Side-chain replacements in a nanobody designed against bacterial phosphoglycolate phosphatase

The site considered here on bacterial phosphoglycolate phosphatase posed a problem of mixed chemistry. Prolines, alanines and aromatic rings lay beside charged and amide side chains, so a binder had to cover nonpolar surface while leaving polar groups with either water or a partner. Variants of a nanobody (VHH) were ranked against this site, each made from the current lead and compared with it. All structures and changes in binding came from computational prediction, and none was measured experimentally.

Target sequence: MARPRRPRGLVRSSEKLIGIWRQPRGAGLACKSKLGISPHCLLIKRCMARPVPETVLFDLDGTLVDNFEAIHRCYDDVMSMMGLPGVTLEQIRRAVGGSVNVTVVKLAGEANAPTATRLFREHFPAVMYHGLRAYPGCREILVGLRAKGVRVAVYTNKDDANSKKIMKHLGLDDAVDAVFGTNVHPWRKPQPEFTHFVLSTLKADPARTVMVGDSPFDIATARNGKLAAIHCVTTGSHTAEELAPYAPDTVHAGLPELGRELFGLG

Starting nanobody: QVQLVESGGGLVQPGGSLRLSCAASGFTDFYLVDTWVRQAPGKGPEWIAVIFYGGSTRRTDSTKGRFTISRDNAKNTLYLQMTSLKPEDTALYYCAKLSLVTVKFDYRGPGTQVTVSS

Backbone model:
């Protein structure tokens, strides 16, 4: 169990613009042993130096898996079908973080959004494995947390069926306790109803649940659902500077660093 | 267009308190996050506090807990309660809405001046 300080892993220049991110104590001792409590009380107190979350919710795209090539191919195909200018991979990385409808507004404008959303949803299954890979440390953090008794779930605005297929394709479906995607209920991130549904299904206490994500959508999701913390990686759609104004609890370069610094893994 | 108008600034003695208000046109939206930002003379902007749709708040460590953001959804008004004011808090204070949807745009007001004379 790492006791990293919760670094306020804050980027100073971003903090000034918009708005705007841890160590036991090795004593064991003559503490409460004489309140009629056995020596086991001392051992329990030393072992409980830091709280571990009961549950960790992970975003999928940009956090656990790199699906940006497939997402880019799908949007570029959709733009071509609509007679619109193509999009670059960089535009995709910057635009992803919400639902398909949100991304379409960013890429193609509001007037094109209904048509582009429909075409994207119809086309994505045909291309969704293109260039798909797990980020370094993905399986390790999922398995490592579960080995510590932590419940682990995917929590994504990606379509539920596609999310489950991607997890199975990468051999990660056995590394998580659940996958929660969209289009099987009326909600999506950052609506607190989606978080309430996830927590209720897992029987999880929000005060003992943290989220790991890569975008302002994930930060807003955790805050709207009153989760204990939101921890971000910079592998996805946003840099540390871009995340800072949304006040995440911590920002890390990737899953190996996050797992080590927050959960004592690796 | 979203319109934001700040009020409540002014001249105050060190140790004093002020409550800044920000009147917003229109709406609460899952995709918008409300924030207070200040800009002191000769310095870049500094975010102060943020409040999310569900009411959760975060604030910058640099004000050491002296400033508290709140919101009245019925009046569509954002507040910044400032206490124990210091001369270094002298700045133009403005509210802003950060959009989760638009990549390049935040909405901000023109600001209200807070001057703490020592």

Round 1 tested F30→I/L100→V. In the starting nanobody, F30 of CDR1 lay against target Q191, while L100 of CDR3 sat among target P190, P216, F217, A220 and Y246. Predicted affinity fell sharply, and the variant could not be placed reliably on the target. Valine may have been too short to fill the nonpolar pocket around position 100, although the loss of the ring at position 30 could also have contributed.

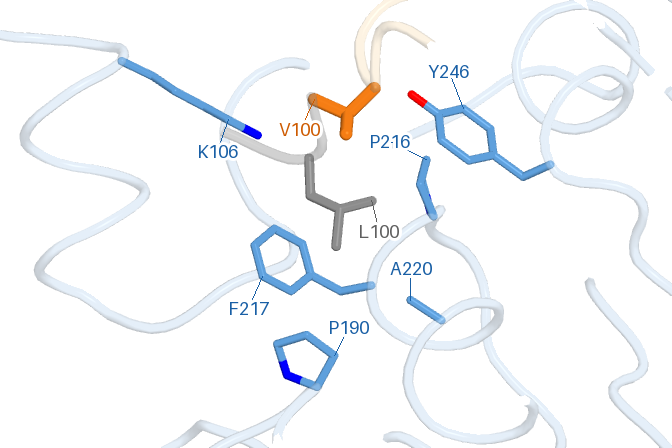
L100→V, overlaid on the earlier pose near target P190, P216, F217, A220 and Y246, with the old side chain in gray, the new one in orange and target residues in blue. These views use one predicted model apiece and draw its polar contacts as dashes; the discussion ignores those that don't recur across predictions.

Round 2 introduced S56→D in CDR2, where the serine had rested against target R223 and hydrogen-bonded to its backbone. The replacement was predicted to strengthen binding, and the variant became the current lead. The pose shifted, and the aspartate stayed against R223 without the hydrogen bond. A negative charge plausibly suited the neighborhood of target R223 and K226, though it formed no salt bridge in this model.

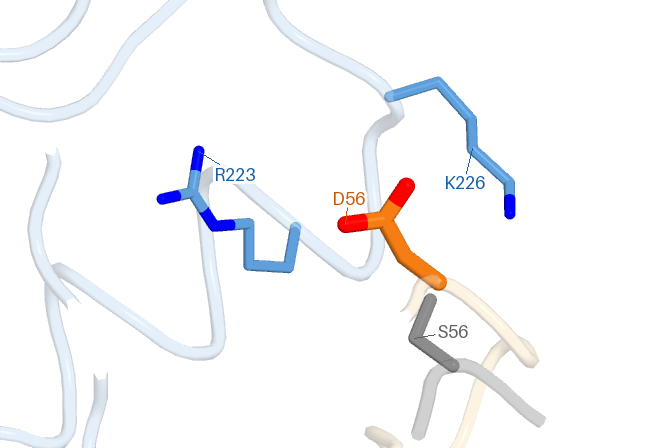
S56→D beside target R223 and K226.

In round 3, L100→Y alone altered the side chain enclosed by target P190, P216, F217, A220 and Y246. This variant was a far poorer predicted binder and was set aside. No dependable pose emerged, but the result suggested that the pocket could not accommodate a larger, rigid ring with a polar hydroxyl.

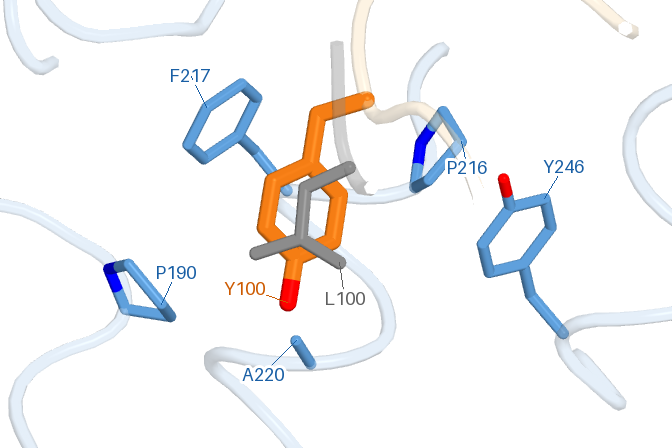
L100→Y with target P190, P216, F217, A220 and Y246.

Round 4 combined F30→Y/Y53→H. The phenylalanine had contacted target Q191, and the CDR2 tyrosine had only grazed target N224. Predicted affinity rose, and both replacements were carried forward. In a shifted pose, binder Y30 extended along target P190, Q191 and P192, binder H53 still just reached target N224, and binder D56 gained a salt bridge to target R223. The wider contact with the prolines, whose rings pack well against aromatics, and the new ion pair were both plausible contributors, but neither replacement was tested alone.

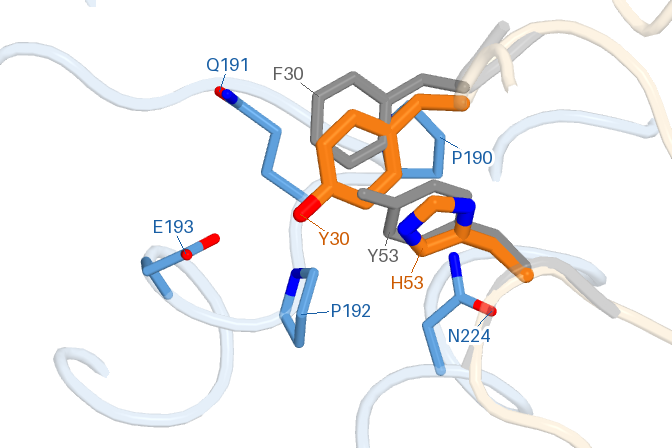
F30→Y/Y53→H with target P190, Q191, P192 and N224.

Round 5 changed two CDR3 neighbors, L98→M/S99→G. The leucine had lain across target P245 and Y246, and the serine had made a backbone hydrogen bond to the same tyrosine. The pair was predicted to weaken binding and was dropped. Both sets of contacts survived a shift in pose, so they did not explain the result. Methionine and glycine may have made the loop more flexible and thus costlier to order.

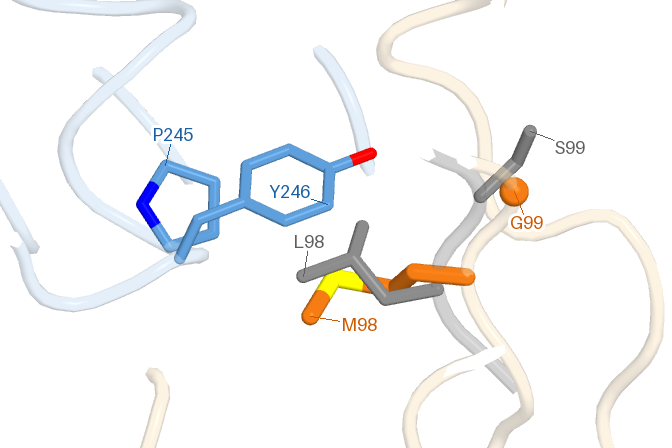
L98→M/S99→G near target P245 and Y246, with the earlier binder superimposed on the new pose.

Round 6 examined Y31→I/L100→I. Binder Y31 had touched target V102, P190 and F217, sharing the last two with the leucine in the pocket. Predicted affinity fell steeply, leaving the current lead in place. Binder I100 reached the same target residues as leucine, but I31 held no stable contact, and binder V33 lost touch with target Y246. This suggested a cost for removing the aromatic ring, although β-branched isoleucine may also have fitted the pocket less well.

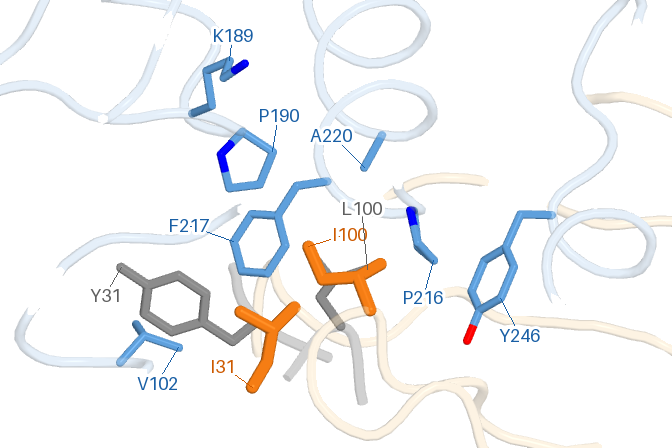
Y31→I/L100→I among target V102, P190, P216, F217, A220 and Y246.

In round 7, Y30→N/L100→M replaced the tyrosine lying along target P190, Q191 and P192 together with the pocket leucine. The result was a much poorer predicted binder, which was not kept. The pose moved, the asparagine found no lasting partner, and the methionine retained only target P190 and F217. Binder V103 also parted from target Y246. Reduced packing at both replaced positions probably accounted for the decline, in unknown proportions.

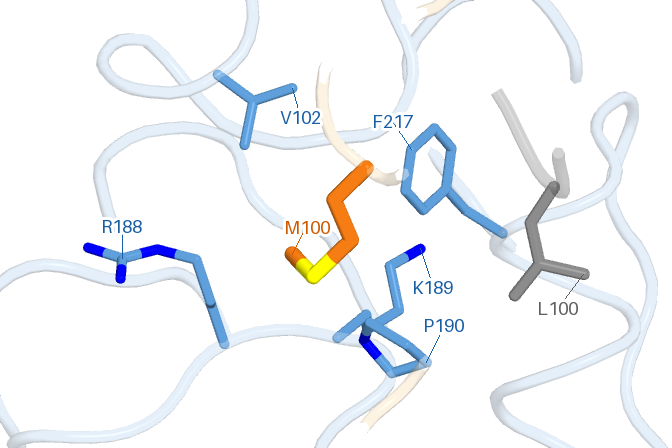
L100→M near target V102, P190 and F217, with the earlier binder superimposed on the new pose.

Round 8 paired Y31→V/G54→K. The tyrosine had covered target V102, P190 and F217, and the CDR2 glycine had formed a backbone hydrogen bond to target K226. These replacements were predicted to weaken binding greatly and were discarded. Without a reliable pose, any explanation remained tentative. Valine offered less surface than the ring, while lysine could have strained the CDR2 turn or been repelled by target K226.

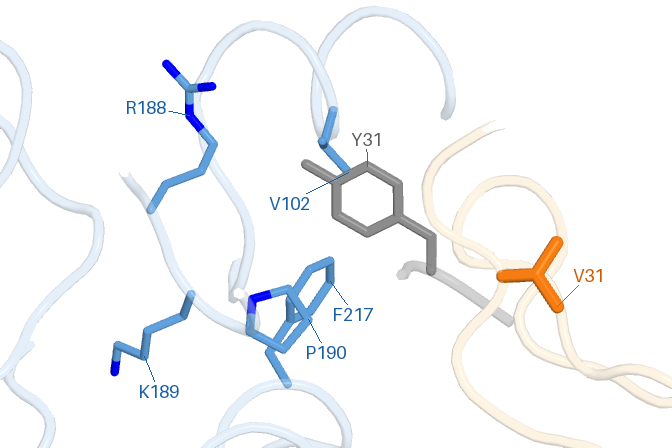
Y31→V, overlaid on the earlier pose near target V102, P190 and F217.

Round 9 tested K104→I at a CDR3 lysine that had only brushed target Y246. Predicted affinity fell, so the lysine stayed. The isoleucine made no consistent contact, and the pose shifted, with framework E46 forming a salt bridge to target R22 and framework W47 meeting target W21. These new contacts evidently did not compensate. The lysine may have mattered indirectly, by influencing the loop's shape or the nanobody's orientation.

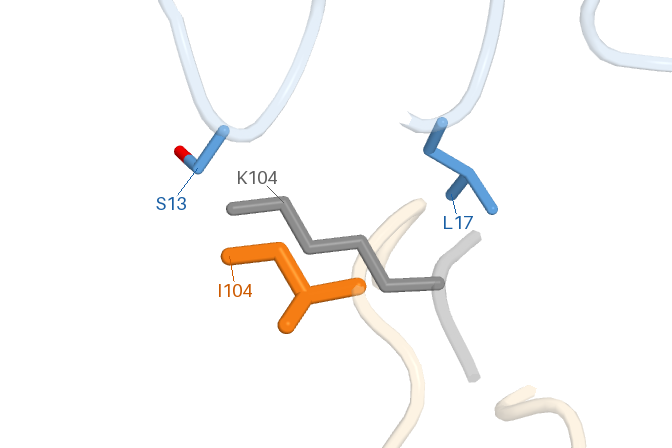
K104→I with target S13 and L17, the earlier binder superimposed on the new pose.

Round 10 introduced T28→I/F105→Y, in CDR1 and CDR3, at positions that had no regular contact with the target. The variant was a better predicted binder and became the current lead. The isoleucine remained out of contact, and the tyrosine only skimmed target P245. So light a touch did not explain the gain, which could not be assigned to either replacement.

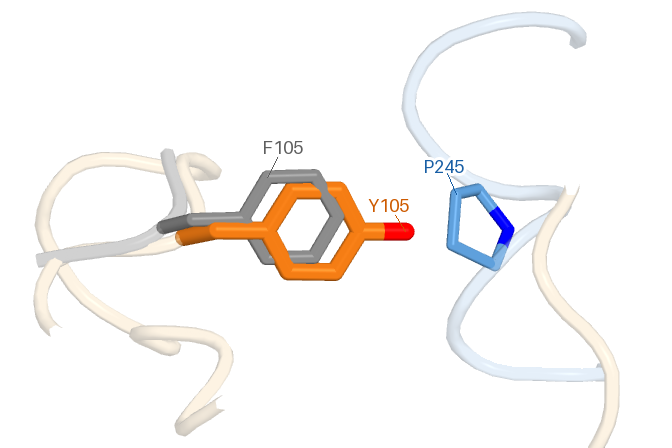
F105→Y beside target P245.

Round 11 applied V50→G/R58→Q to CDR2. The valine had lightly touched target P245 and A247, and the arginine had leaned on target A247 and R223, close to the latter's positive charge. The pair was predicted to weaken binding and was not retained. The glycine had no stable contact, the glutamine kept only target A247, and binder W47 lost target P245, although binder G54 gained a backbone hydrogen bond to target N224. Lost packing apparently outweighed any relief of charge repulsion.

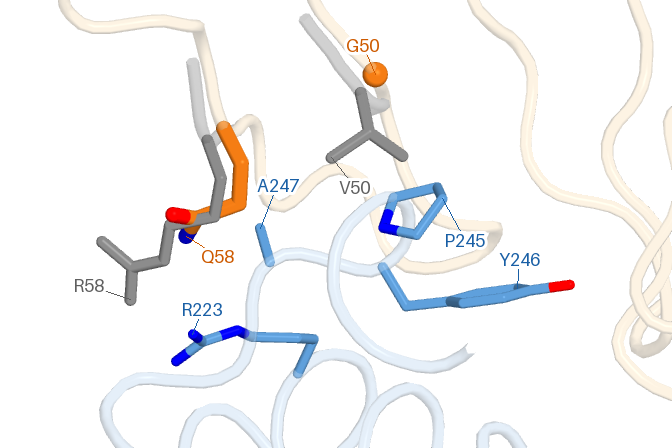
V50→G/R58→Q with target R223, P245, Y246 and A247.

Round 12 tested L32→Y/D56→T. The CDR1 leucine had no persistent target partner, whereas the aspartate had packed against target R223 and formed a salt bridge with it. Predicted affinity rose, and both replacements entered the current lead. The threonine kept the packing and exchanged the salt bridge for hydrogen bonds to target K226 and the R223 backbone. These may have been worth more than an ion pair, though an indirect effect of binder Y32, which still made no steady contact, could not be excluded.

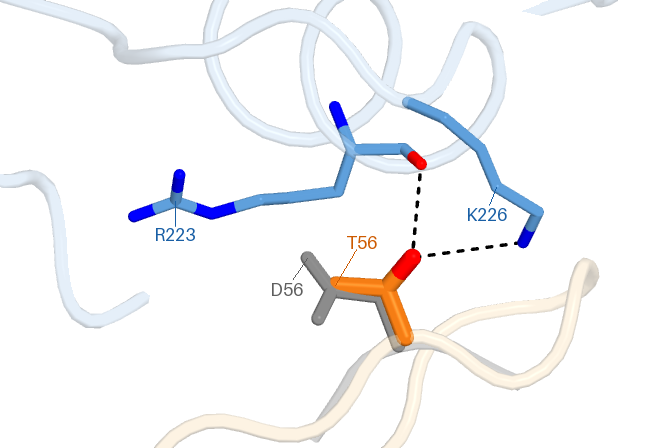
D56→T beside target R223 and K226.

In round 13, V103→S replaced a CDR3 valine that had rested on target P216, H238 and Y246. Predicted affinity was essentially unchanged, and the valine was kept. The serine gave up the packing but hydrogen-bonded to target H238, which suggested a roughly even trade.

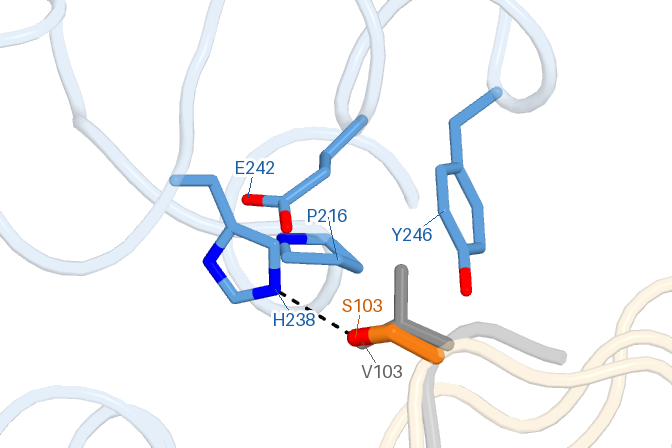
V103→S with target P216, H238, E242 and Y246.

Round 14 combined T56→Q/S99→D. The threonine had hydrogen-bonded to target K226 and the R223 backbone, and the serine had made a backbone hydrogen bond to target Y246. This variant was a poorer predicted binder, and the current lead stood. The aspartate preserved its backbone bond and added a salt bridge to target K106, but the glutamine merely lay against target R223. Binder G54 lost its bond to target K226, and binder V101 moved from target V102 to A95. The lost CDR2 hydrogen bonds may have cost more than the salt bridge supplied, although the two replacements were not separated.

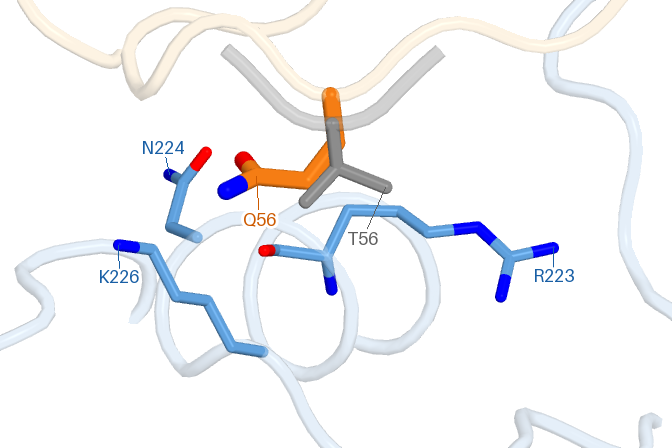
T56→Q with target R223, N224 and K226.

The best design overall came from round 12. It differed from the start by T28→I/F30→Y/L32→Y/Y53→H/S56→T/F105→Y and was a far better predicted binder, with a confidently modelled interface.

Final nanobody: QVQLVESGGGLVQPGGSLRLSCAASGFIDYYYVDTWVRQAPGKGPEWIAVIFHGGTTRRTDSTKGRFTISRDNAKNTLYLQMTSLKPEDTALYYCAKLSLVTVKYDYRGPGTQVTVSS

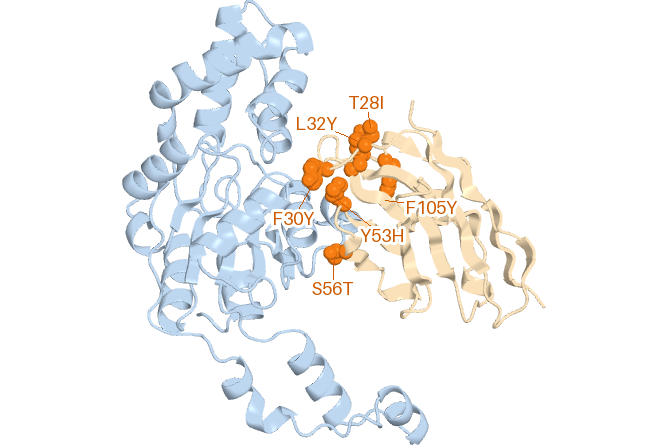
The final complex, with the target in pale blue, the nanobody in pale orange and the side chains that differ from the start as orange spheres.

Taken together, the predictions favored a nonpolar center bordered by hydrogen bonds. At the center they favored leucine at binder position 100, in the pocket formed by target P190, P216, F217, A220 and Y246, with tyrosines at binder positions 30 and 31 around target P190. Binder V33, W47, F52, L98 and V101 extended the nonpolar contact, although none was varied alone. At the basic edge formed by target R223 and K226, the favored arrangement had glycine at binder position 54, a short hydrogen-bonding threonine at 56, and arginine at 58, which also paired with target D249. Binder position 103 accepted either valine or serine.

The predictions disfavored tyrosine at binder position 100 and isoleucine in place of lysine at 104. On the less direct evidence of paired replacements, they also disfavored valine, isoleucine or methionine at 100, loss of the rings at 30 and 31, glycine at 50 or 99, and gains in charge complementarity that came at the expense of existing packing or hydrogen bonds.